# Reading a minibinder interface with a RidA family protein, one mutant at a time

The target is a RidA family protein from a Mesorhizobium species: MQVEHIQAGEFMSQAIGYGNMVFVAGLTADEPGLDVGAQTRQILAKISALLAEVEADNTKILSAQIWMRDVGFWKQMNDEWTKWLGGAKPPVRATVQAAMVLEGYDVEIMVTAAR

The starting design is a 67-residue minibinder: GIPVKLKYFKNPAGQFIIVVTLRDDDDPNSRDKKFYYAEDDEEGDSESPSAKQVRDVISSAIRIFLQ

Folding the sequences together gives this model.
């Protein structure tokens, strides 16, 4: 059974396919300084695009980990998350406060999915 | 120049997922850079994002790429 690497860089891949499992890296928005809703929206667009590359989508998310710089961002993040789920059954999920590696980013999301 | 490639699809939630790919043709070491956007289907039954949505995401991607 072969490991599929999607958009591999020097030190990490953006996604991995292995059997019926898909692993997506922890992702942040493309640009710093967006409001939290906009950051979440970009992250979820990236996740959707990466899942599509391996014939998966957001109807079969298994798990999600969400890190936010401030707990006060929860509603802005969760409104976009709920919209992105679009009525699909939700995954297991953890949401916690954490410092981000780079300035200007307030949200990071990492998911696994079935395909 | 900076050629622009654009691909899009609708996710199961009905959002347009738009992927903008840019590369600097004048830099032989340039690699493709992808930018990702989600746009609402304002009509609810459109098959493609609007011209305005496309212009806005391309402009945003180019601005970031040239920083």
């Amino acid at each position: 059974m072969q490991v599929e690497h999607i958009q591999a860089g020097e030190f990490m891949s953006q996604a991995i396919g292995y059997g019926n499992m898909v692993f997506v890296a922890g992702l942040t928005a493309d640009e710093p300084g967006l409001d939290v809703g906009a950051q979440t929206r970009q992250i979820l667009a990236k996740i959707s695009a990466l899942l599509a590359e391996v014939e998966a989508d957001n109807t079969k998310i298994l798990s999600a980990q969400i890190w936010m710089r401030d707990v006060g961002f929860w509603k802005q993040m969760n409104d976009e998350w709920t919209k992105w789920l679009g009525g699909a059954k939700p995954p297991v999920r953890a949401t916690v406060q954490a410092a981000m590696v780079l300035e200007g980013y307030d949200v990071e999301i990492m998911v696994t999915a079935a395909r | 120049g900076i050629p622009v490639k654009l691909k899009y699809f609708k996710n199961p939630a009905g959002q347009f997922i738009i992927v903008v790919t840019l590369r600097d043709d004048d830099d032989p070491n340039s690699r493709d850079k992808k930018f990702y956007y989600a746009e609402d289907d304002e009509e609810g039954d459109s098959e493609s994002p609007s011209a305005k949505q496309v212009r806005d995401v391309i402009s945003s991607a180019i601005r970031i790429f040239l920083q």

The site centers on a target helix, where L44, A45, S48, A49 and A52 form a largely nonpolar surface beside R41 and K46. On one flank, the target presents an acidic loop containing D30 and E31. On the other, it presents the D57 to T59 loop and a helix end running from K83 to G86.

All structures and binding effects here are computational predictions, not experimental measurements. Each mutant is made from the best design so far, called the parent, and replaces it only if predicted to bind better. Mutations always refer to the binder.

## The central helix and its flanks

The first mutant combines F9L in strand 1 with A38M in strand 3. In the parent, F9 lies against target S48, A49 and A52, and A38 against target R41. Judged against the parent, the pair confers essentially no change in predicted binding. L9 only grazes target A52, while M38 reaches target R41, L44 and W84, so a loss and a gain may cancel. Neither mutation is kept.

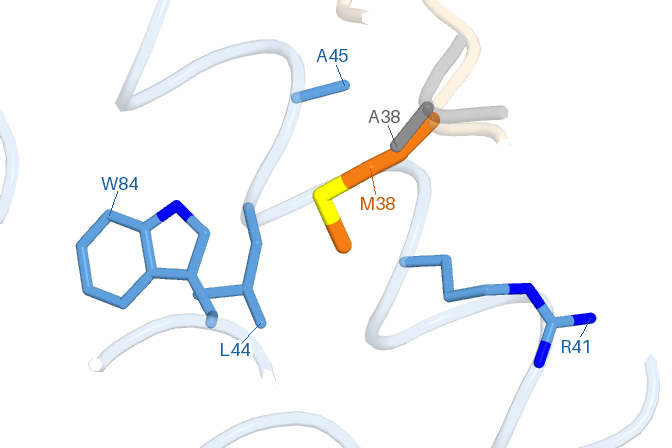
A38M is shown with target R41, L44, A45 and W84, with the old side chain gray, the new one orange and target residues blue. The close-ups each come from a single predicted structure, whose polar contacts are dashed; the discussion ignores those that don't recur across predictions.

Next come Y36W and A38P, both in strand 3. Binder Y36 hydrogen-bonds to target Q7, makes a backbone hydrogen bond to target D30 and covers target A45, K46 and A49, while A38 meets target R41. With these mutations, the binder is predicted to hold the target far less firmly, and no reliable bound arrangement emerges. Tryptophan may be too bulky, or proline may disrupt the strand.

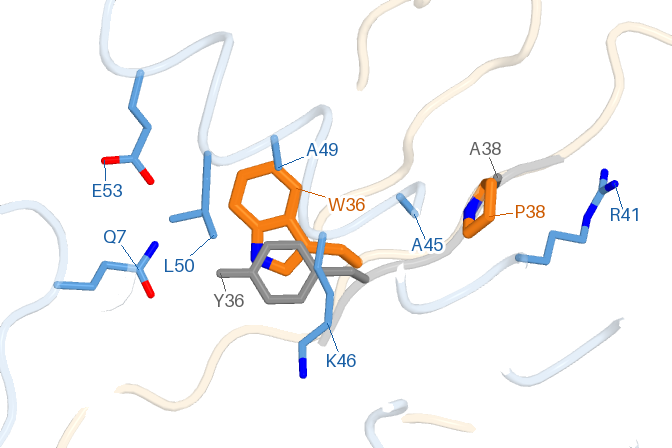
Y36W and A38P are overlaid on the parent's pose, with target Q7, R41, A45, K46 and A49.

Another mutant pairs Y36H with A13S, which changes a loop alanine resting on target W84. For the binder carrying both, predicted association is favored over the parent. S13 hydrogen-bonds to target N58 and the backbone of W84. H36 keeps the backbone bond to target D30 and adds another hydrogen bond to it, although binder F35 loses touch with D30 and binder R63 loses its salt bridge to target E31. The new polar contacts plausibly outweigh the losses, and both mutations are carried forward.

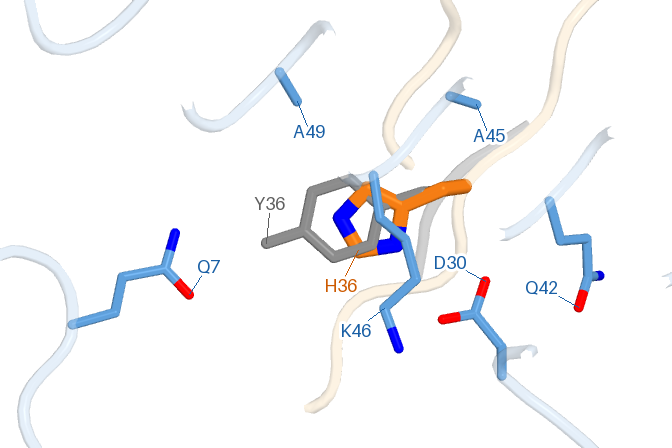
Y36H is shown with target Q7, D30, Q42, A45, K46 and A49.

I64A shortens a side chain in the binder's helix that touches target E31. This mutation within the binding region favors binding in the model. A64 still touches E31, binder F35 returns to target D30, and binder S13 gains a bond to the backbone of target L85. A smaller residue may let the whole binder settle better. This mutant becomes the parent.

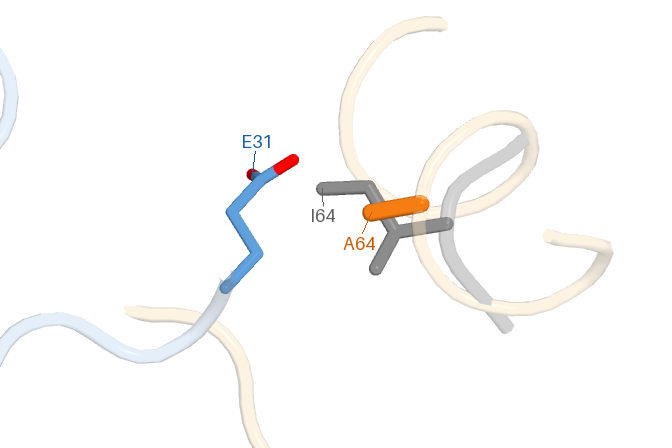
I64A is shown with target E31.

A38I and D40E follow. Binder A38 now only brushes target R41 and A45, and loop residue D40 forms a salt bridge with target K83. Assessed with both mutations, the binder is predicted to outperform the parent. I38 sits against target R41, L44 and A45, E40 scarcely reaches K83, and binder S13 adds a bond to the backbone of target G86. Isoleucine suits a strand and may fill space that alanine leaves empty, though its share is not isolated. Both mutations are kept.

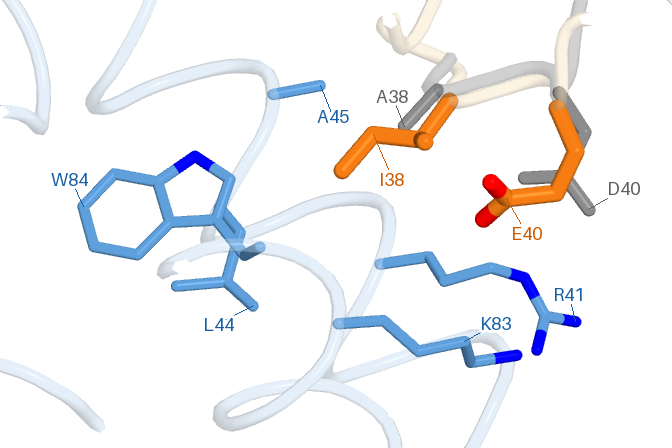
A38I and D40E are shown with target R41, L44, A45, K83 and W84.

## The rim and the middle strand

F35Y adds a hydroxyl to a strand 3 ring that leans on target D30. Judged against the parent, it confers about the same predicted binding. Y35 keeps that contact, and binder K33 gains a hydrogen bond to the D30 backbone. The hydroxyl apparently adds little, and the parent stays.

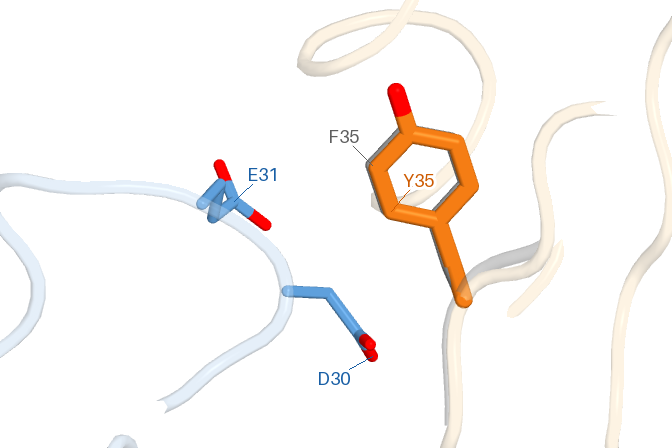
F35Y is shown with target D30 and E31.

Q15H, in strand 2, and E40Q change two peripheral residues: Q15 skims target K83 and W84, and E40 skims K83. With this pair, the binder is expected to hold the target less firmly. H15 bonds to the K83 backbone and rests on W84, but Q40 has no lasting contact and binder S13 loses its bond to target G86. That lost bond may contribute, though neither mutation is tested alone.

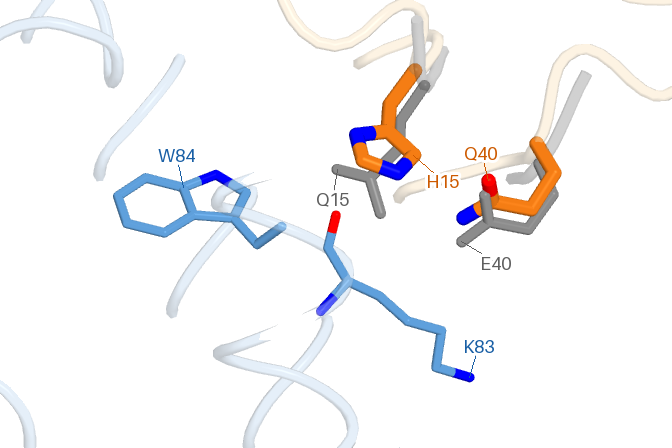
Q15H and E40Q are shown with target K83 and W84.

I17K replaces the strand 2 isoleucine lying on target A45 and S48. For this mutant, computed association is strongly disfavored relative to the parent, and the binder cannot be placed with confidence. Burying a charge against this largely nonpolar surface is probably costly.

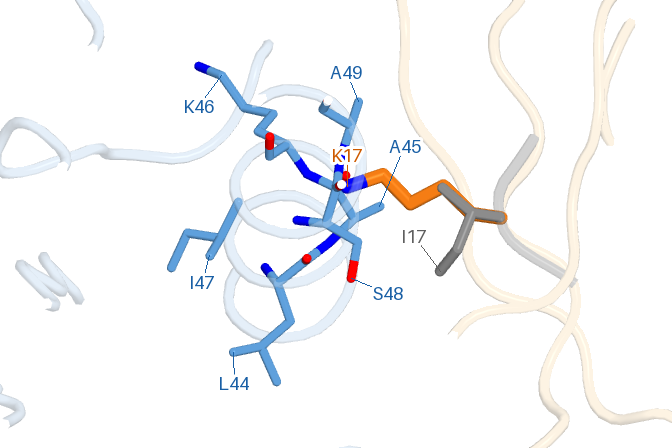
I17K is overlaid on the parent's pose, with target L44 through A49.

A64M lengthens the binder residue beside target E31. The mutation disfavors predicted binding. M64 still touches E31, but binder F35 loses contact with target D30. Together with I64A, this suggests that bulk here hinders seating against the acidic loop.

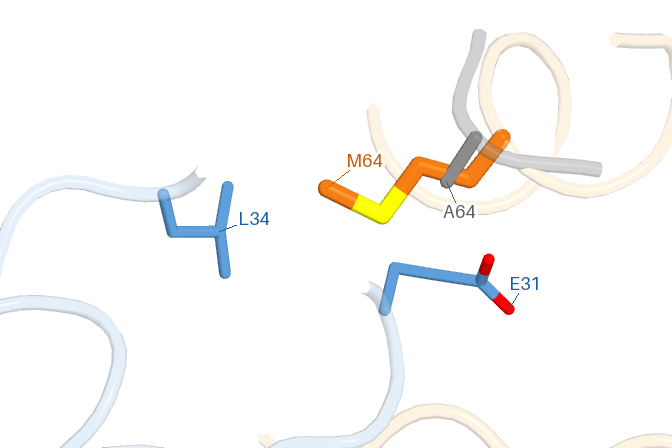
A64M is shown with target E31 and L34.

## The helix end and the flanking loops

Q15E comes with I38F. In the parent, Q15 lightly touches target K83 and W84, and I38 covers target R41, L44 and A45. Assessed with this pair, the binder is predicted to underperform the parent by a wide margin. E15 stays peripheral, F38 trades target A45 for K83 and W84, and binder S13 loses its bonds to the backbone of target L85 and G86. The large ring may displace the binder's loop, though the new charge could also contribute.

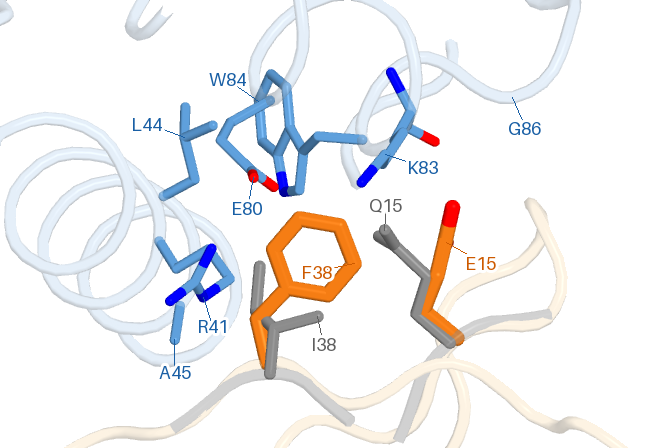
I38F and Q15E are shown with target R41, L44, A45, K83, W84 and G86.

S13L removes the hydroxyl from a residue that hydrogen-bonds to target N58 and the backbone of W84, L85 and G86. With S13L, the modelled binder holds the target less firmly. L13 rests on target T59 and L85, while binder F9, P12 and I38 lose some packing. Binder Q15 picks up hydrogen bonds nearby, but these apparently cannot replace a small polar residue fitted against the helix end.

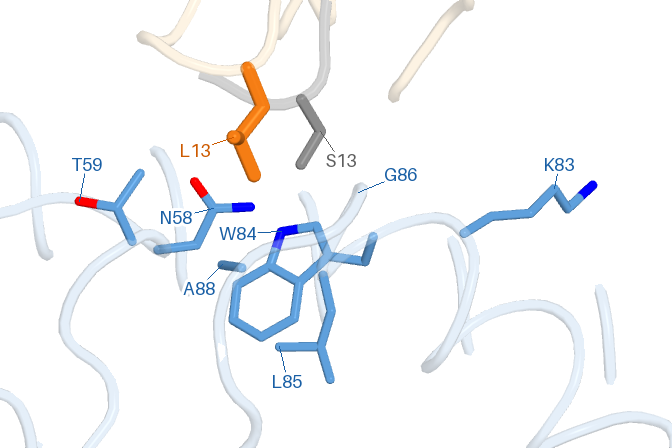
S13L is shown with target N58, T59, W84, L85 and G86.

H36Y restores the starting tyrosine where histidine bonds to target D30 and touches A45 and K46. Judged against the parent, it confers diminished predicted binding. Y36 keeps the backbone bond and reaches target A49, but lacks histidine's additional hydrogen bond and packing with D30. This lone reversion suggests that the shorter ring is better placed to engage the aspartate.

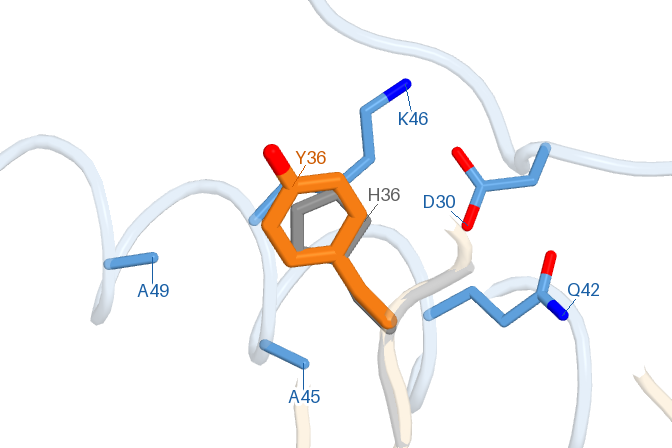
H36Y is shown with target D30, Q42, A45, K46 and A49.

P12A and F35D alter both flanks, since binder P12 lies against target D57 and T59, and F35 against target D30. With both, the binder is predicted to hold the target much less firmly, and no dependable pose is found. Losing proline may loosen the loop, and the new aspartate may repel target D30 and E31. Their effects cannot be separated here.

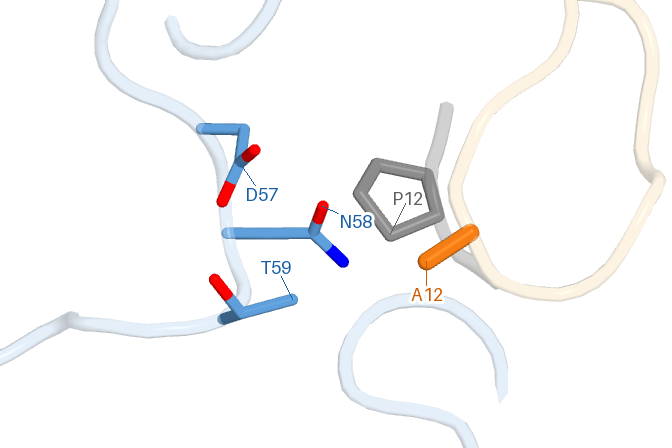
P12A is overlaid on the parent's pose, with target D57, N58 and T59.

S13A with H36Y reverts both the serine bonded to the target's helix end and the histidine bonded to target D30. For this binder, predicted association is disfavored relative to the parent. A13 makes only glancing contacts, and Y36 again lacks the extra D30 bond. Because H36Y is unfavorable alone, the cost of S13A remains uncertain.

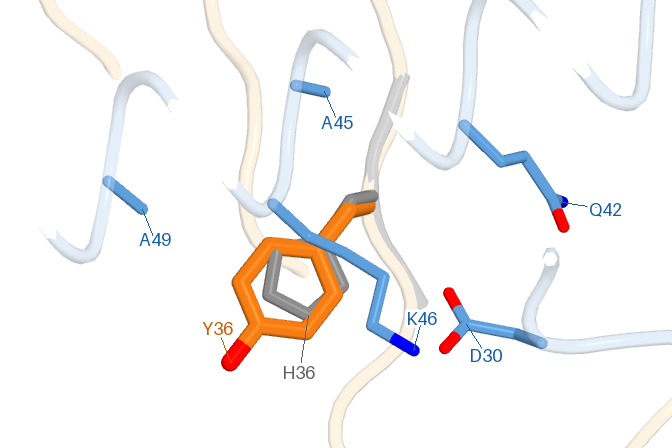
H36Y, from the double mutant, is shown with target D30, Q42, A45, K46 and A49.

## The sheet face and its neighbors

I38L and E40A change the isoleucine on target R41, L44 and A45 and the glutamate near target K83. Together they have a neutral influence on computed binding. L38 meets target R41, L44 and W84, while A40 makes no persistent contact. Another aliphatic residue seems acceptable at position 38, and the charge at 40 seems dispensable in this setting. The parent is retained.

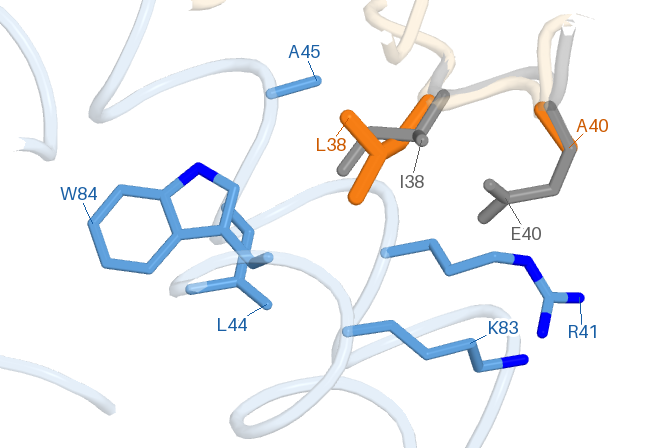
I38L and E40A are shown with target R41, L44, A45, K83 and W84.

F35Y is next paired with A64N, at positions touching target D30 and E31 respectively. Assessed with both, the binder underperforms the parent in the prediction. Y35 shifts from D30 to E31, which N64 also touches. Since F35Y alone is neutral, the likelier cause is the larger side chain at 64.

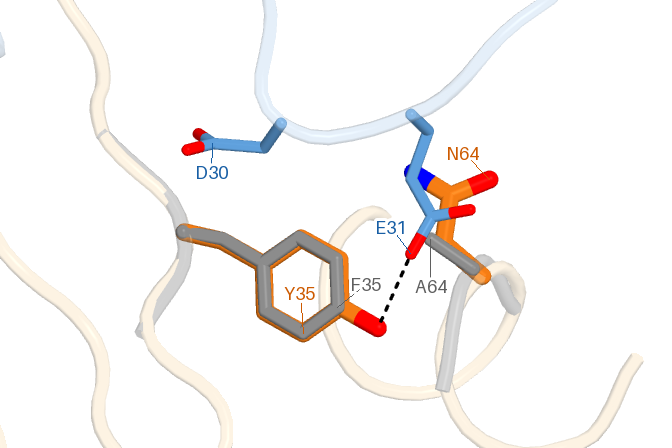
F35Y and A64N are shown with target D30 and E31.

R23K changes a binder loop residue with no stable target contact, and the accompanying H36Y replaces the histidine on target D30. Judged against the parent, the pair confers weaker predicted binding. K23 also stays clear of the target, and Y36 behaves as before, so the loss of histidine probably explains the result.

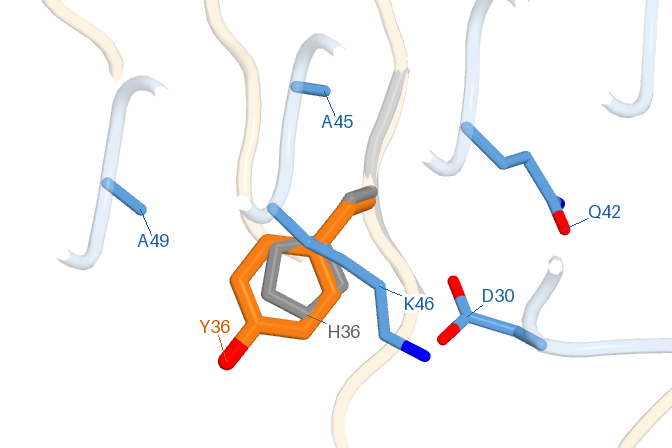
H36Y is shown among target D30, Q42, A45, K46 and A49.

I17E puts an acid in place of the isoleucine on target A45 and S48. With it, the binder is expected to hold the target far less firmly, and its placement becomes uncertain. Both charge signs fare badly here, which points to the cost of stripping water from a charged group.

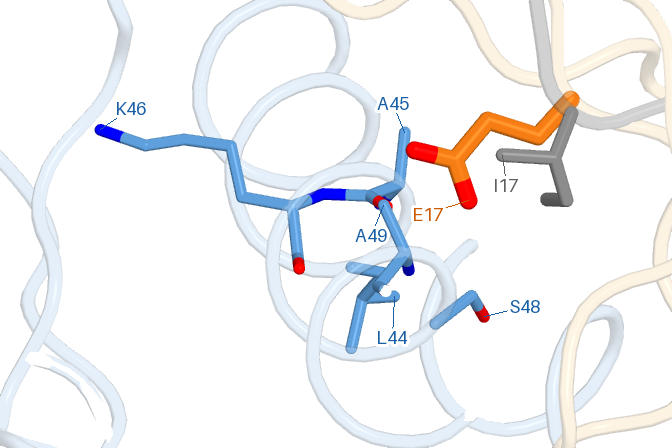
I17E is overlaid on the parent's pose, with target L44, A45, K46, S48 and A49.

I17L and I38L change the branching of two isoleucines, one on target A45 and S48 and the other on target R41, L44 and A45. For the binder carrying both, modelled association is disfavored relative to the parent. L17 adds target A49, but L38 retains only R41, and binder F9 loses target S48 and A49. I38L is tolerated alongside E40A, so L17 may be crowding F9, although no mutant tests it alone.

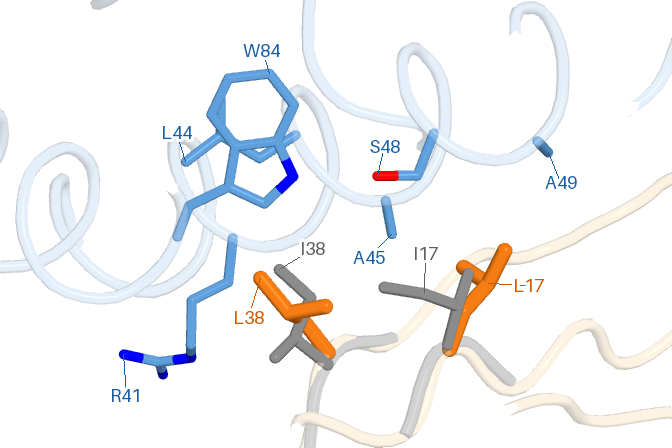
I38L and I17L are shown with target R41, L44, A45, S48, A49 and W84.

## The whole interface

The best design is the parent formed when A38I and D40E join A13S, Y36H and I64A. It is predicted to bind far better than the starting design, with a confidently modelled interface.

Its sequence is: GIPVKLKYFKNPSGQFIIVVTLRDDDDPNSRDKKFHYIEEDEEGDSESPSAKQVRDVISSAIRAFLQ

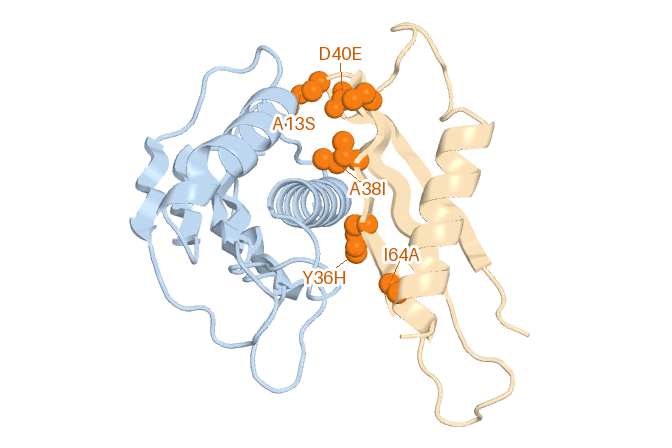
The final complex is shown with the target pale blue, the binder pale orange and side chains that differ from the start as orange spheres.

Against this target, the predictions favor a nonpolar sheet face over the central helix: binder F9, isoleucine at 17 and a medium aliphatic residue such as isoleucine at 38. On the flanks, they favor compact hydrogen-bonding side chains, with serine at 13 for target N58 and the W84 to G86 backbone, and histidine at 36 for target D30. Binder position 64 does best as alanine, position 35 accepts phenylalanine or tyrosine, and position 40 appears to matter less.

The predictions argue most clearly against a charge at binder position 17, and also against leucine at 13, tyrosine at 36 and bulk at 64. P12A, F35D, Y36W, Q15E and proline or phenylalanine at 38 call for caution, since each appears in a double mutant with a large predicted loss, but none is tested alone.